# An antibody interface on DSY4013

The target was DSY4013, a UPF0751 protein from Desulfitobacterium hafniense. Its site comprised an exposed strand edge, a neighboring helix and a charged rim.

Target sequence: MRIAIVGGQNHNQETYGKLLGKTGRVEIHFYDGIPKKHNKRNLEKLIKDVDLVIVILGACSHASMWDTKKAAKKCHKEVLFSRGIGISSIVKQIAGKLAYTA

Starting antibody Fv: VH: EVQLVESGGGLVQPGGSLRLSCAASGFNFKYSYMNWVRQAPGKGLEWVGEIRSKANDYTTHYAESVKGRFTISRDDSKNSLYLQMNSLKTEDTAVYYCARLYYWFRIVPNGDPEKDPWGQGTTVTVSS VL: DIVMTQTPLSLSVTPGQPASISCKSSQSLLAGYGYIMLNWVLQKPGQSPQRLIYEESRRDSGVPDRFSGSGSGTDFTLKISRVEAEDVGVYYCMQDLRLPTFGQGTKLEIK

All structures and outcomes here were computed, so every binding effect is a prediction rather than a measurement.

The prefixes H: and L: mark the binder's heavy and light chains, each numbered sequentially, and unprefixed residues belong to the target. Initially, CDR-H3 paired its backbone with V26, I28 and F30, while the light chain met the rim around R2, D49 and D51. Each candidate was built from and compared with the reference, the best design up to that point.

## The rim and the strand edge

Computationally, candidate 1, carrying H:Y31F and L:Y35R, bound better than the starting design. H:F31 kept the packing on Q13 and exchanged the contacts with E14 for packing on G17. L:Y35 had touched M1 and hydrogen-bonded to D51 and the R2 backbone. Arginine instead formed a salt bridge with D51, despite the nearby positive charge of R2, and L:D96 gained a bridge to R25. Charge pairing may have helped, but neither substitution was tested alone. This became the reference.

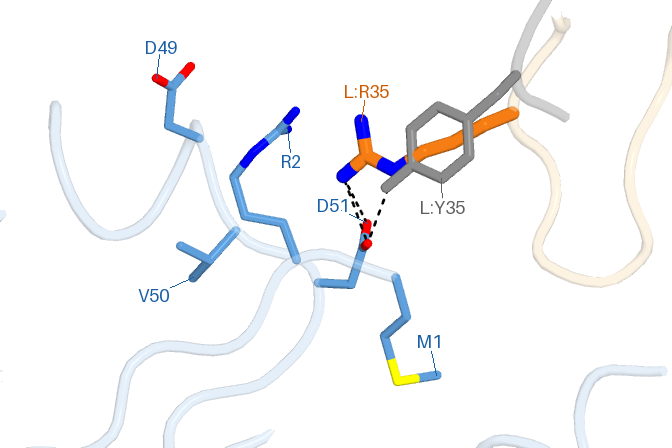
L:Y35R near M1, R2 and D51, with the old side chain gray, the new one orange and target residues blue. Only one of the repeated predictions is pictured each time, with dashes for its possible hydrogen bonds; only those that persist from model to model count as bonds in the text.

The predicted effect of H:N56D and H:V108M in candidate 2 was a reduction in binding. H:D56 rested on G21 without asparagine's hydrogen bond to its backbone. H:M108 still touched H29 but lost valine's packing on E27 and backbone bonds to I28 and F30. The pose shifted, and H:R106 lost its salt bridge with E27. Valine's branched side chain favors an extended backbone, which may have supported strand pairing.

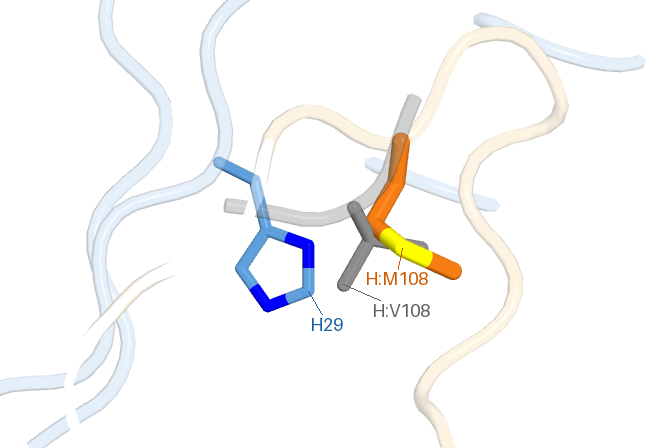
H:V108M beside H29, with the old binder laid onto the new pose.

Put simply, H:F31N, H:W104G and L:R35Y left candidate 3 sticking about as tightly as the reference in the model. H:N31 only grazed Q13 and G17, where phenylalanine had packed, and L:Y35 traded the D51 salt bridge for its earlier hydrogen bonds and packing. H:G104 lost tryptophan's contacts with G21, G24 and R25 but kept the backbone bond to V26. The large ring thus seemed dispensable in this pose, although compensation was possible. The reference stayed.

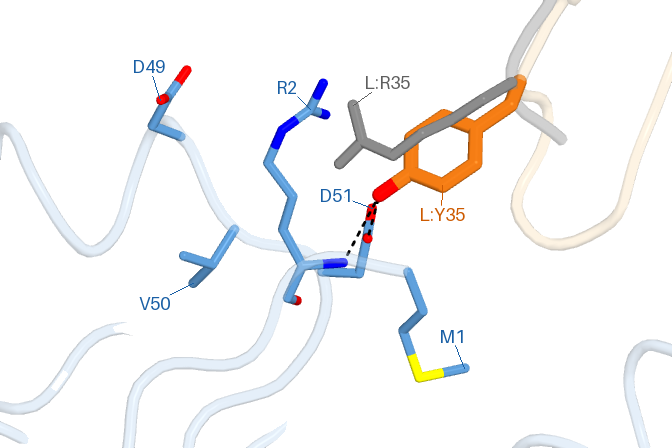
L:R35Y among M1, R2, D49 and D51.

Candidate 4, with H:W104H, H:P109W and H:N110M, was roughly equivalent to the reference in predicted binding. Histidine preserved the hydrogen bonds to G21 and V26 and added one to the T23 backbone. From previously unengaged positions, H:W109 packed against N10, H11 and F30, while H:M110 touched Y31 and paired with the F30 backbone. The extra contacts brought no clear benefit, and the substitutions were dropped.

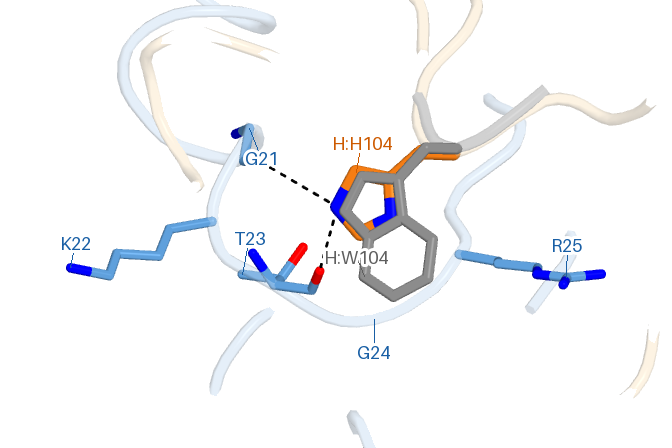
H:W104H beside G21, T23, G24 and R25.

Swapped into the reference, H:R106L and H:V108Q impaired the predicted binding of candidate 5. Leucine could not replace arginine's salt bridge to E27 and lay against Q13 and F30 in a shifted pose, while H:Q108 scarcely reached F30. Both positions lost their backbone bonds to the strand, a plausible cause of the decline.

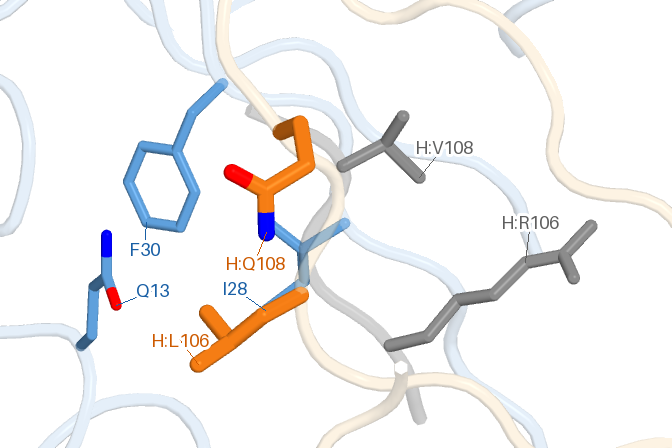
H:R106L and H:V108Q near Q13, I28 and F30, with the old binder laid onto the new pose.

## Around R25 and the helix

For candidate 6, H:N110Y with L:D96Q, the computed call was no real difference. H:Y110 made a new hydrogen bond to N42 through its backbone. L:Q96 kept its backbone bond to R25 but lost the salt bridge. As the pose shifted, H:E50 paired with R25 instead, perhaps compensating. Neither substitution was kept.

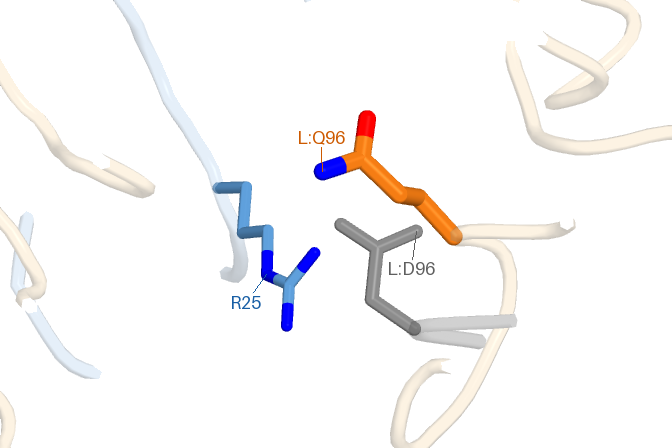
L:D96Q beside R25.

Computationally, candidate 7, carrying H:A55G and L:E55W, bound less well than the reference. Without the methyl group, H:G55 no longer packed against G21 and merely skimmed the helix. L:W55 lay against R2, where glutamate had formed a salt bridge, and the positive H:R106 also approached R2. Poorer charge balance or looser helix packing could have accounted for the loss.

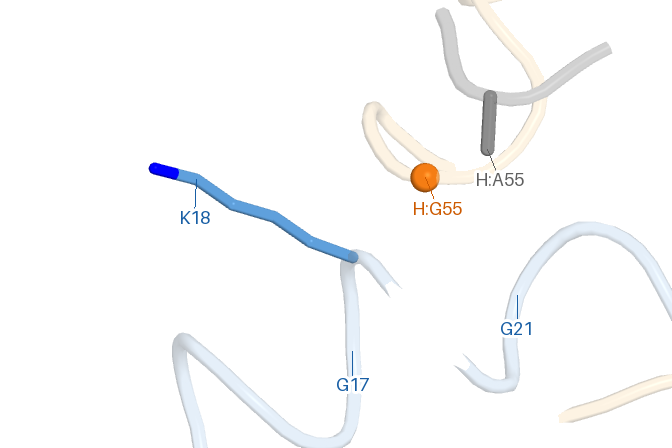
H:A55G near G17, K18 and G21.

The predicted effect of H:K30H and L:D96V in candidate 8 was about neutral. Histidine replaced lysine's salt bridge to E14 with a hydrogen bond. Valine lost the bridge to R25 but retained the backbone bond. Neither bridge appeared essential, possibly because exposed charges are already well stabilized by water. The reference was unchanged.

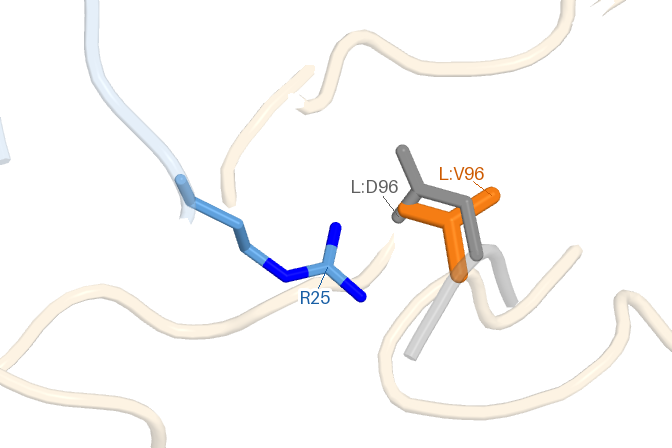
L:D96V beside R25.

Put simply, H:N28S and H:F105V made candidate 9 stick less tightly in the model. H:S28 hydrogen-bonded to E14, whereas asparagine had only brushed Q13. H:F105 had spanned helix and strand, touching Y16, G17, L20, V26 and I28, but valine reached only G17 and L20. The pose shifted, and light-chain bridges to D51 and R25 disappeared. Valine was probably too small for this hydrophobic groove.

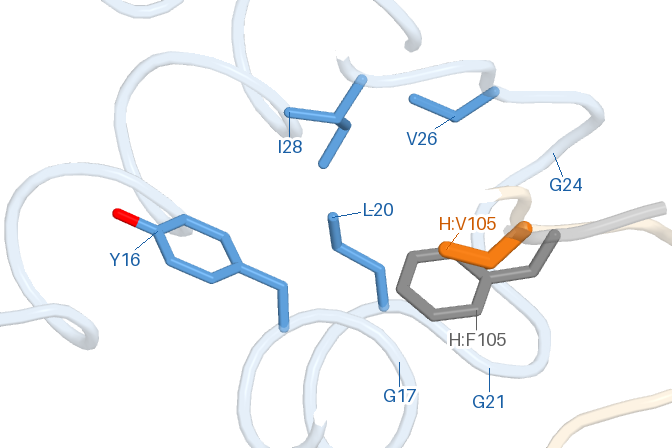
H:F105V among Y16, G17, L20, V26 and I28.

## CDR-H3 and the light-chain flank

Candidate 10, with H:Y103R and H:W104Y, was predicted to bind far more weakly than the reference. H:Y103 had packed against V26 and E27, and H:W104 against G24 and R25. The new complex could not be placed reliably, so its contacts offered no explanation.

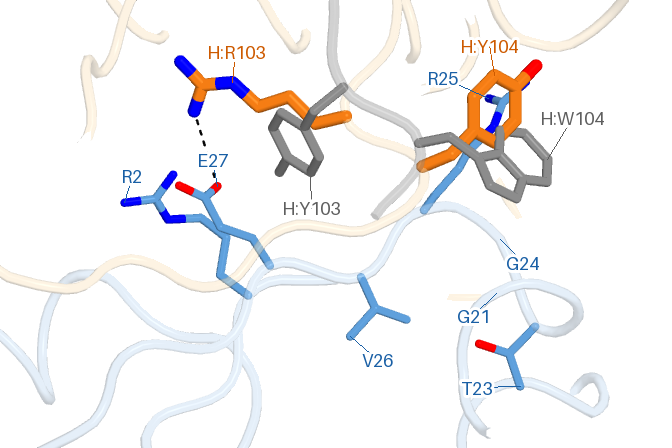
H:W104Y and H:Y103R near G24, R25, V26 and E27.

Introduced into the reference, L:Y33N and L:R58H severely impaired the predicted binding of candidate 11. The tyrosine had covered M1, and the arginine had bridged to D49 while lying near R2. Shorter, largely uncharged replacements might have lost these holds on the rim, but no dependable pose emerged to check this.

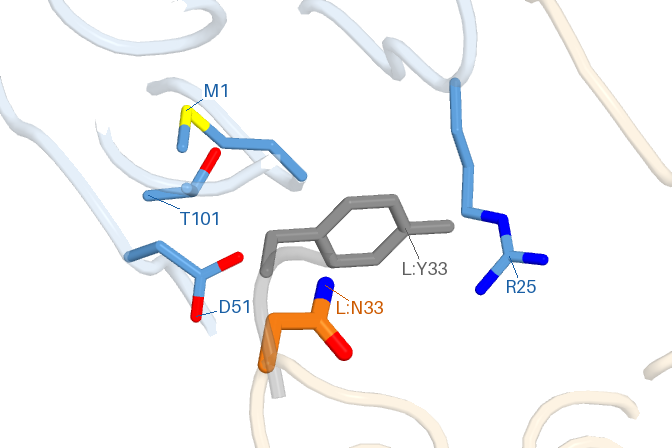
L:Y33N near M1, R25, D51 and T101.

For candidate 12, H:N110G with L:R35Y, the computed call was far worse. H:N110 had lacked a stable contact in the reference, and L:R35 had bridged to D51. The new pose was too uncertain to interpret. Because candidate 3 had tolerated L:Y35, added loop flexibility from glycine, or the combination itself, was a possible cause.

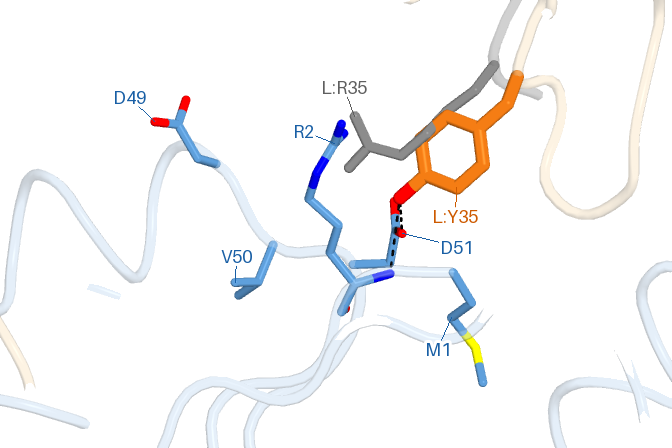
L:R35Y near R2, D49, V50 and D51.

Computationally, candidate 13, carrying H:F105I, H:G111N and H:P113H, bound comparably to the reference. Isoleucine gave up phenylalanine's helix contacts and packed against I28 and F30. At formerly unengaged positions, H:N111 hydrogen-bonded to H29 and H:H113 grazed D49. H:E50 also replaced L:D96 as the charge partner of R25. Gains may have offset losses, and nothing was carried forward.

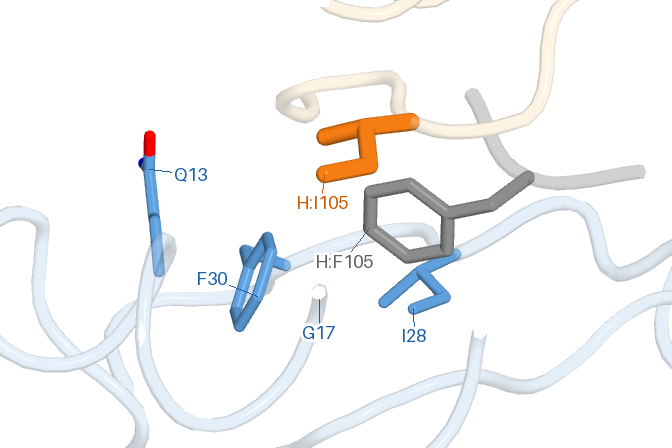
H:F105I near Q13, G17, I28 and F30, with the old binder laid onto the new pose.

The predicted effect of H:F105I and L:R35Y in candidate 14 was a large reduction in binding. The ring in the groove and the charge facing D51 were removed together, and no trustworthy pose resulted. Each substitution had appeared in a neutral candidate, so tolerance in one combination did not guarantee it in another.

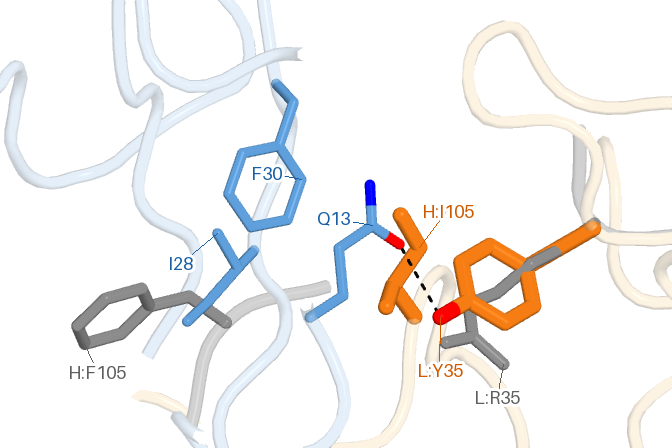
H:F105I and L:R35Y, with Q13, I28 and F30 drawn and the old binder laid onto the new pose.

## The groove and the surface around F30

Put simply, H:K30S, H:P109I and L:M37Y made candidate 15 stick more tightly in the model. Serine gave up the E14 salt bridge. H:I109 packed against H11 and F30, where proline had made no lasting contact, and L:Y37 lay against R25, which methionine had hardly reached. H:N110 also gained a hydrogen bond to the D32 backbone. The added packing plausibly outweighed the lost bridge, and all three substitutions entered the reference.

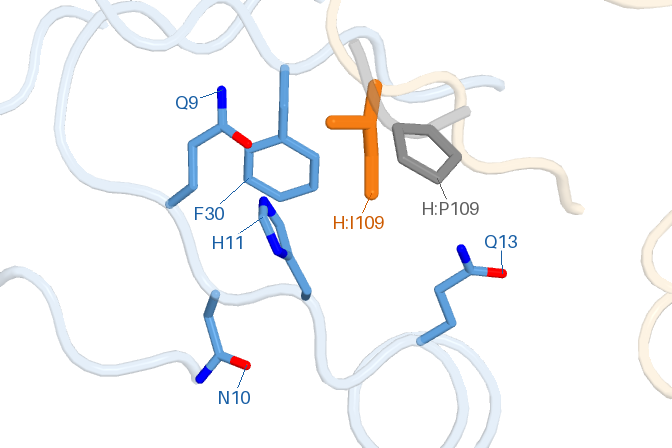
H:P109I near N10, H11, Q13 and F30.

Candidate 16, with H:W104G and H:F105V, was weaker in predicted binding than this new reference. Glycine kept the backbone pairing with V26 but lost the contacts with G21, G24 and R25. Valine touched only L20, where phenylalanine had also reached Y16, G17, G21 and I28. As in candidate 9, an underfilled groove was a likely contributor.

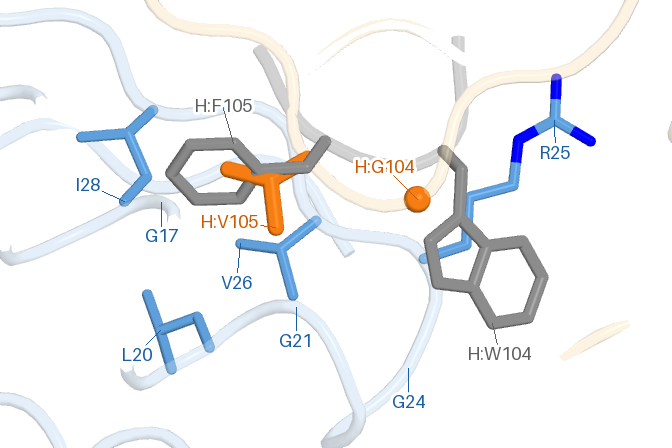
H:F105V and H:W104G near L20, G21, G24, V26 and I28.

Swapped into the reference, H:A55Y and H:F105Y impaired the predicted binding of candidate 17. H:Y55 exchanged alanine's contact with G21 for E14, G17 and K18. H:Y105 hydrogen-bonded to the G17 backbone but lost I28, and H:Y103 stopped packing against V26 and E27. The tyrosines may have favored the helix at the strand's expense.

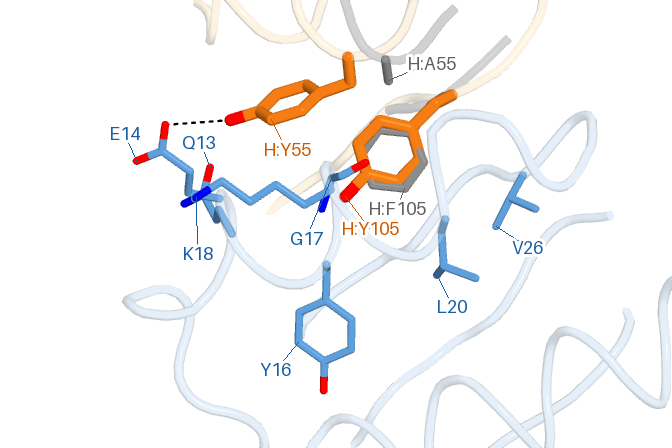
H:F105Y and H:A55Y near E14, Y16, G17, K18 and L20.

For candidate 18, H:I107D with H:I109T, the computed call was better. H:D107 kept isoleucine's contact with F30 but released Q13 and Y16. H:T109 left H11 and F30 to pack against D32 and K37, hydrogen-bonding to the D32 backbone and, through its own backbone, to N42. The loop shifted along the strand: H:W104 now paired with I28 instead of V26 and occupied the groove by Y16, while H:F105 moved toward N10 and F30. The polar replacements may together have favored this arrangement, which became the reference.

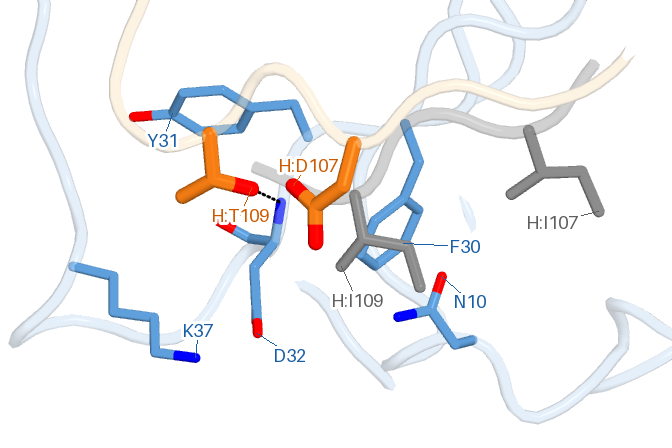
H:I109T and H:I107D near F30, D32 and K37, with the old binder laid onto the new pose.

Computationally, candidate 19, carrying H:W104T and H:F105Y, bound far less well than the reference. Threonine retained the backbone bond to I28 but packed only against L20, whereas tryptophan had covered Q13, Y16, G17 and I28. H:Y105 kept most of phenylalanine's packing and hydrogen-bonded to N10, while H:R106 lost its bridge to E27. Tryptophan, replaceable earlier, had perhaps become important once it filled the groove, though the tyrosine could also have contributed.

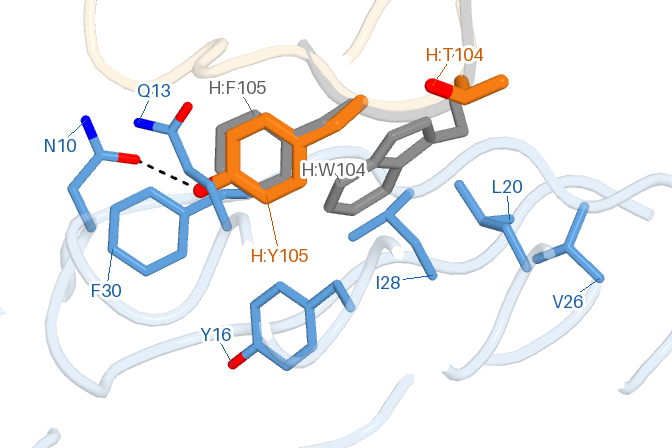
H:F105Y and H:W104T near N10, Y16, L20, I28 and F30.

## The whole interface

Candidate 18 was the best design overall, carrying H:K30S, H:Y31F, H:I107D, H:P109T, L:Y35R and L:M37Y. Its predicted binding was far better than that of the starting design, with moderate confidence in the modeled interface.

Final sequence: VH: EVQLVESGGGLVQPGGSLRLSCAASGFNFSFSYMNWVRQAPGKGLEWVGEIRSKANDYTTHYAESVKGRFTISRDDSKNSLYLQMNSLKTEDTAVYYCARLYYWFRDVTNGDPEKDPWGQGTTVTVSS VL: DIVMTQTPLSLSVTPGQPASISCKSSQSLLAGYGRIYLNWVLQKPGQSPQRLIYEESRRDSGVPDRFSGSGSGTDFTLKISRVEAEDVGVYYCMQDLRLPTFGQGTKLEIK

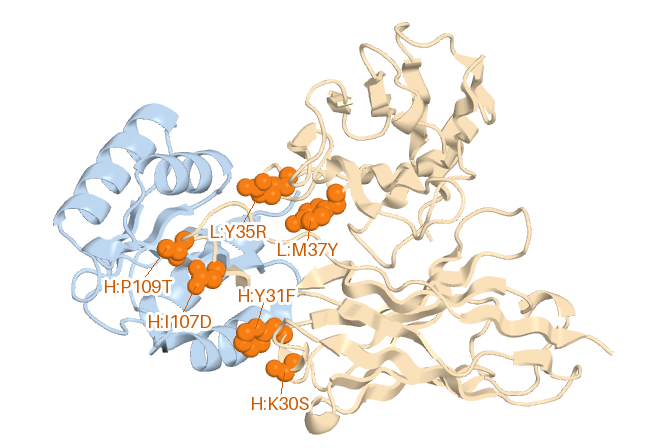
The whole final complex, with the target pale blue, the binder pale orange and side chains that differ from the start as orange spheres.

The predictions favored a CDR-H3 backbone paired with the strand at I28 and F30, supported by arginine at H:106 facing E27 and a compact, branched valine at H:108. They also favored large hydrophobic rings between helix and strand, supplied by H:W104 and H:F105, together with small polar residues at H:107 and H:109. At the rim, the preferred design placed positive L:R35 and L:R58 against D51 and D49, negative L:E55 against R2, and aromatic L:Y33 over M1.

Because substitutions came in groups, these preferences remained inferences. The predictions argued against combinations that broke strand pairing, put valine or tyrosine at H:105, or removed the light chain's charge partners for R2 or D49. Salt bridges to E14 and R25 appeared dispensable, and extra contacts elsewhere were no reliable substitute for a paired strand and a filled groove.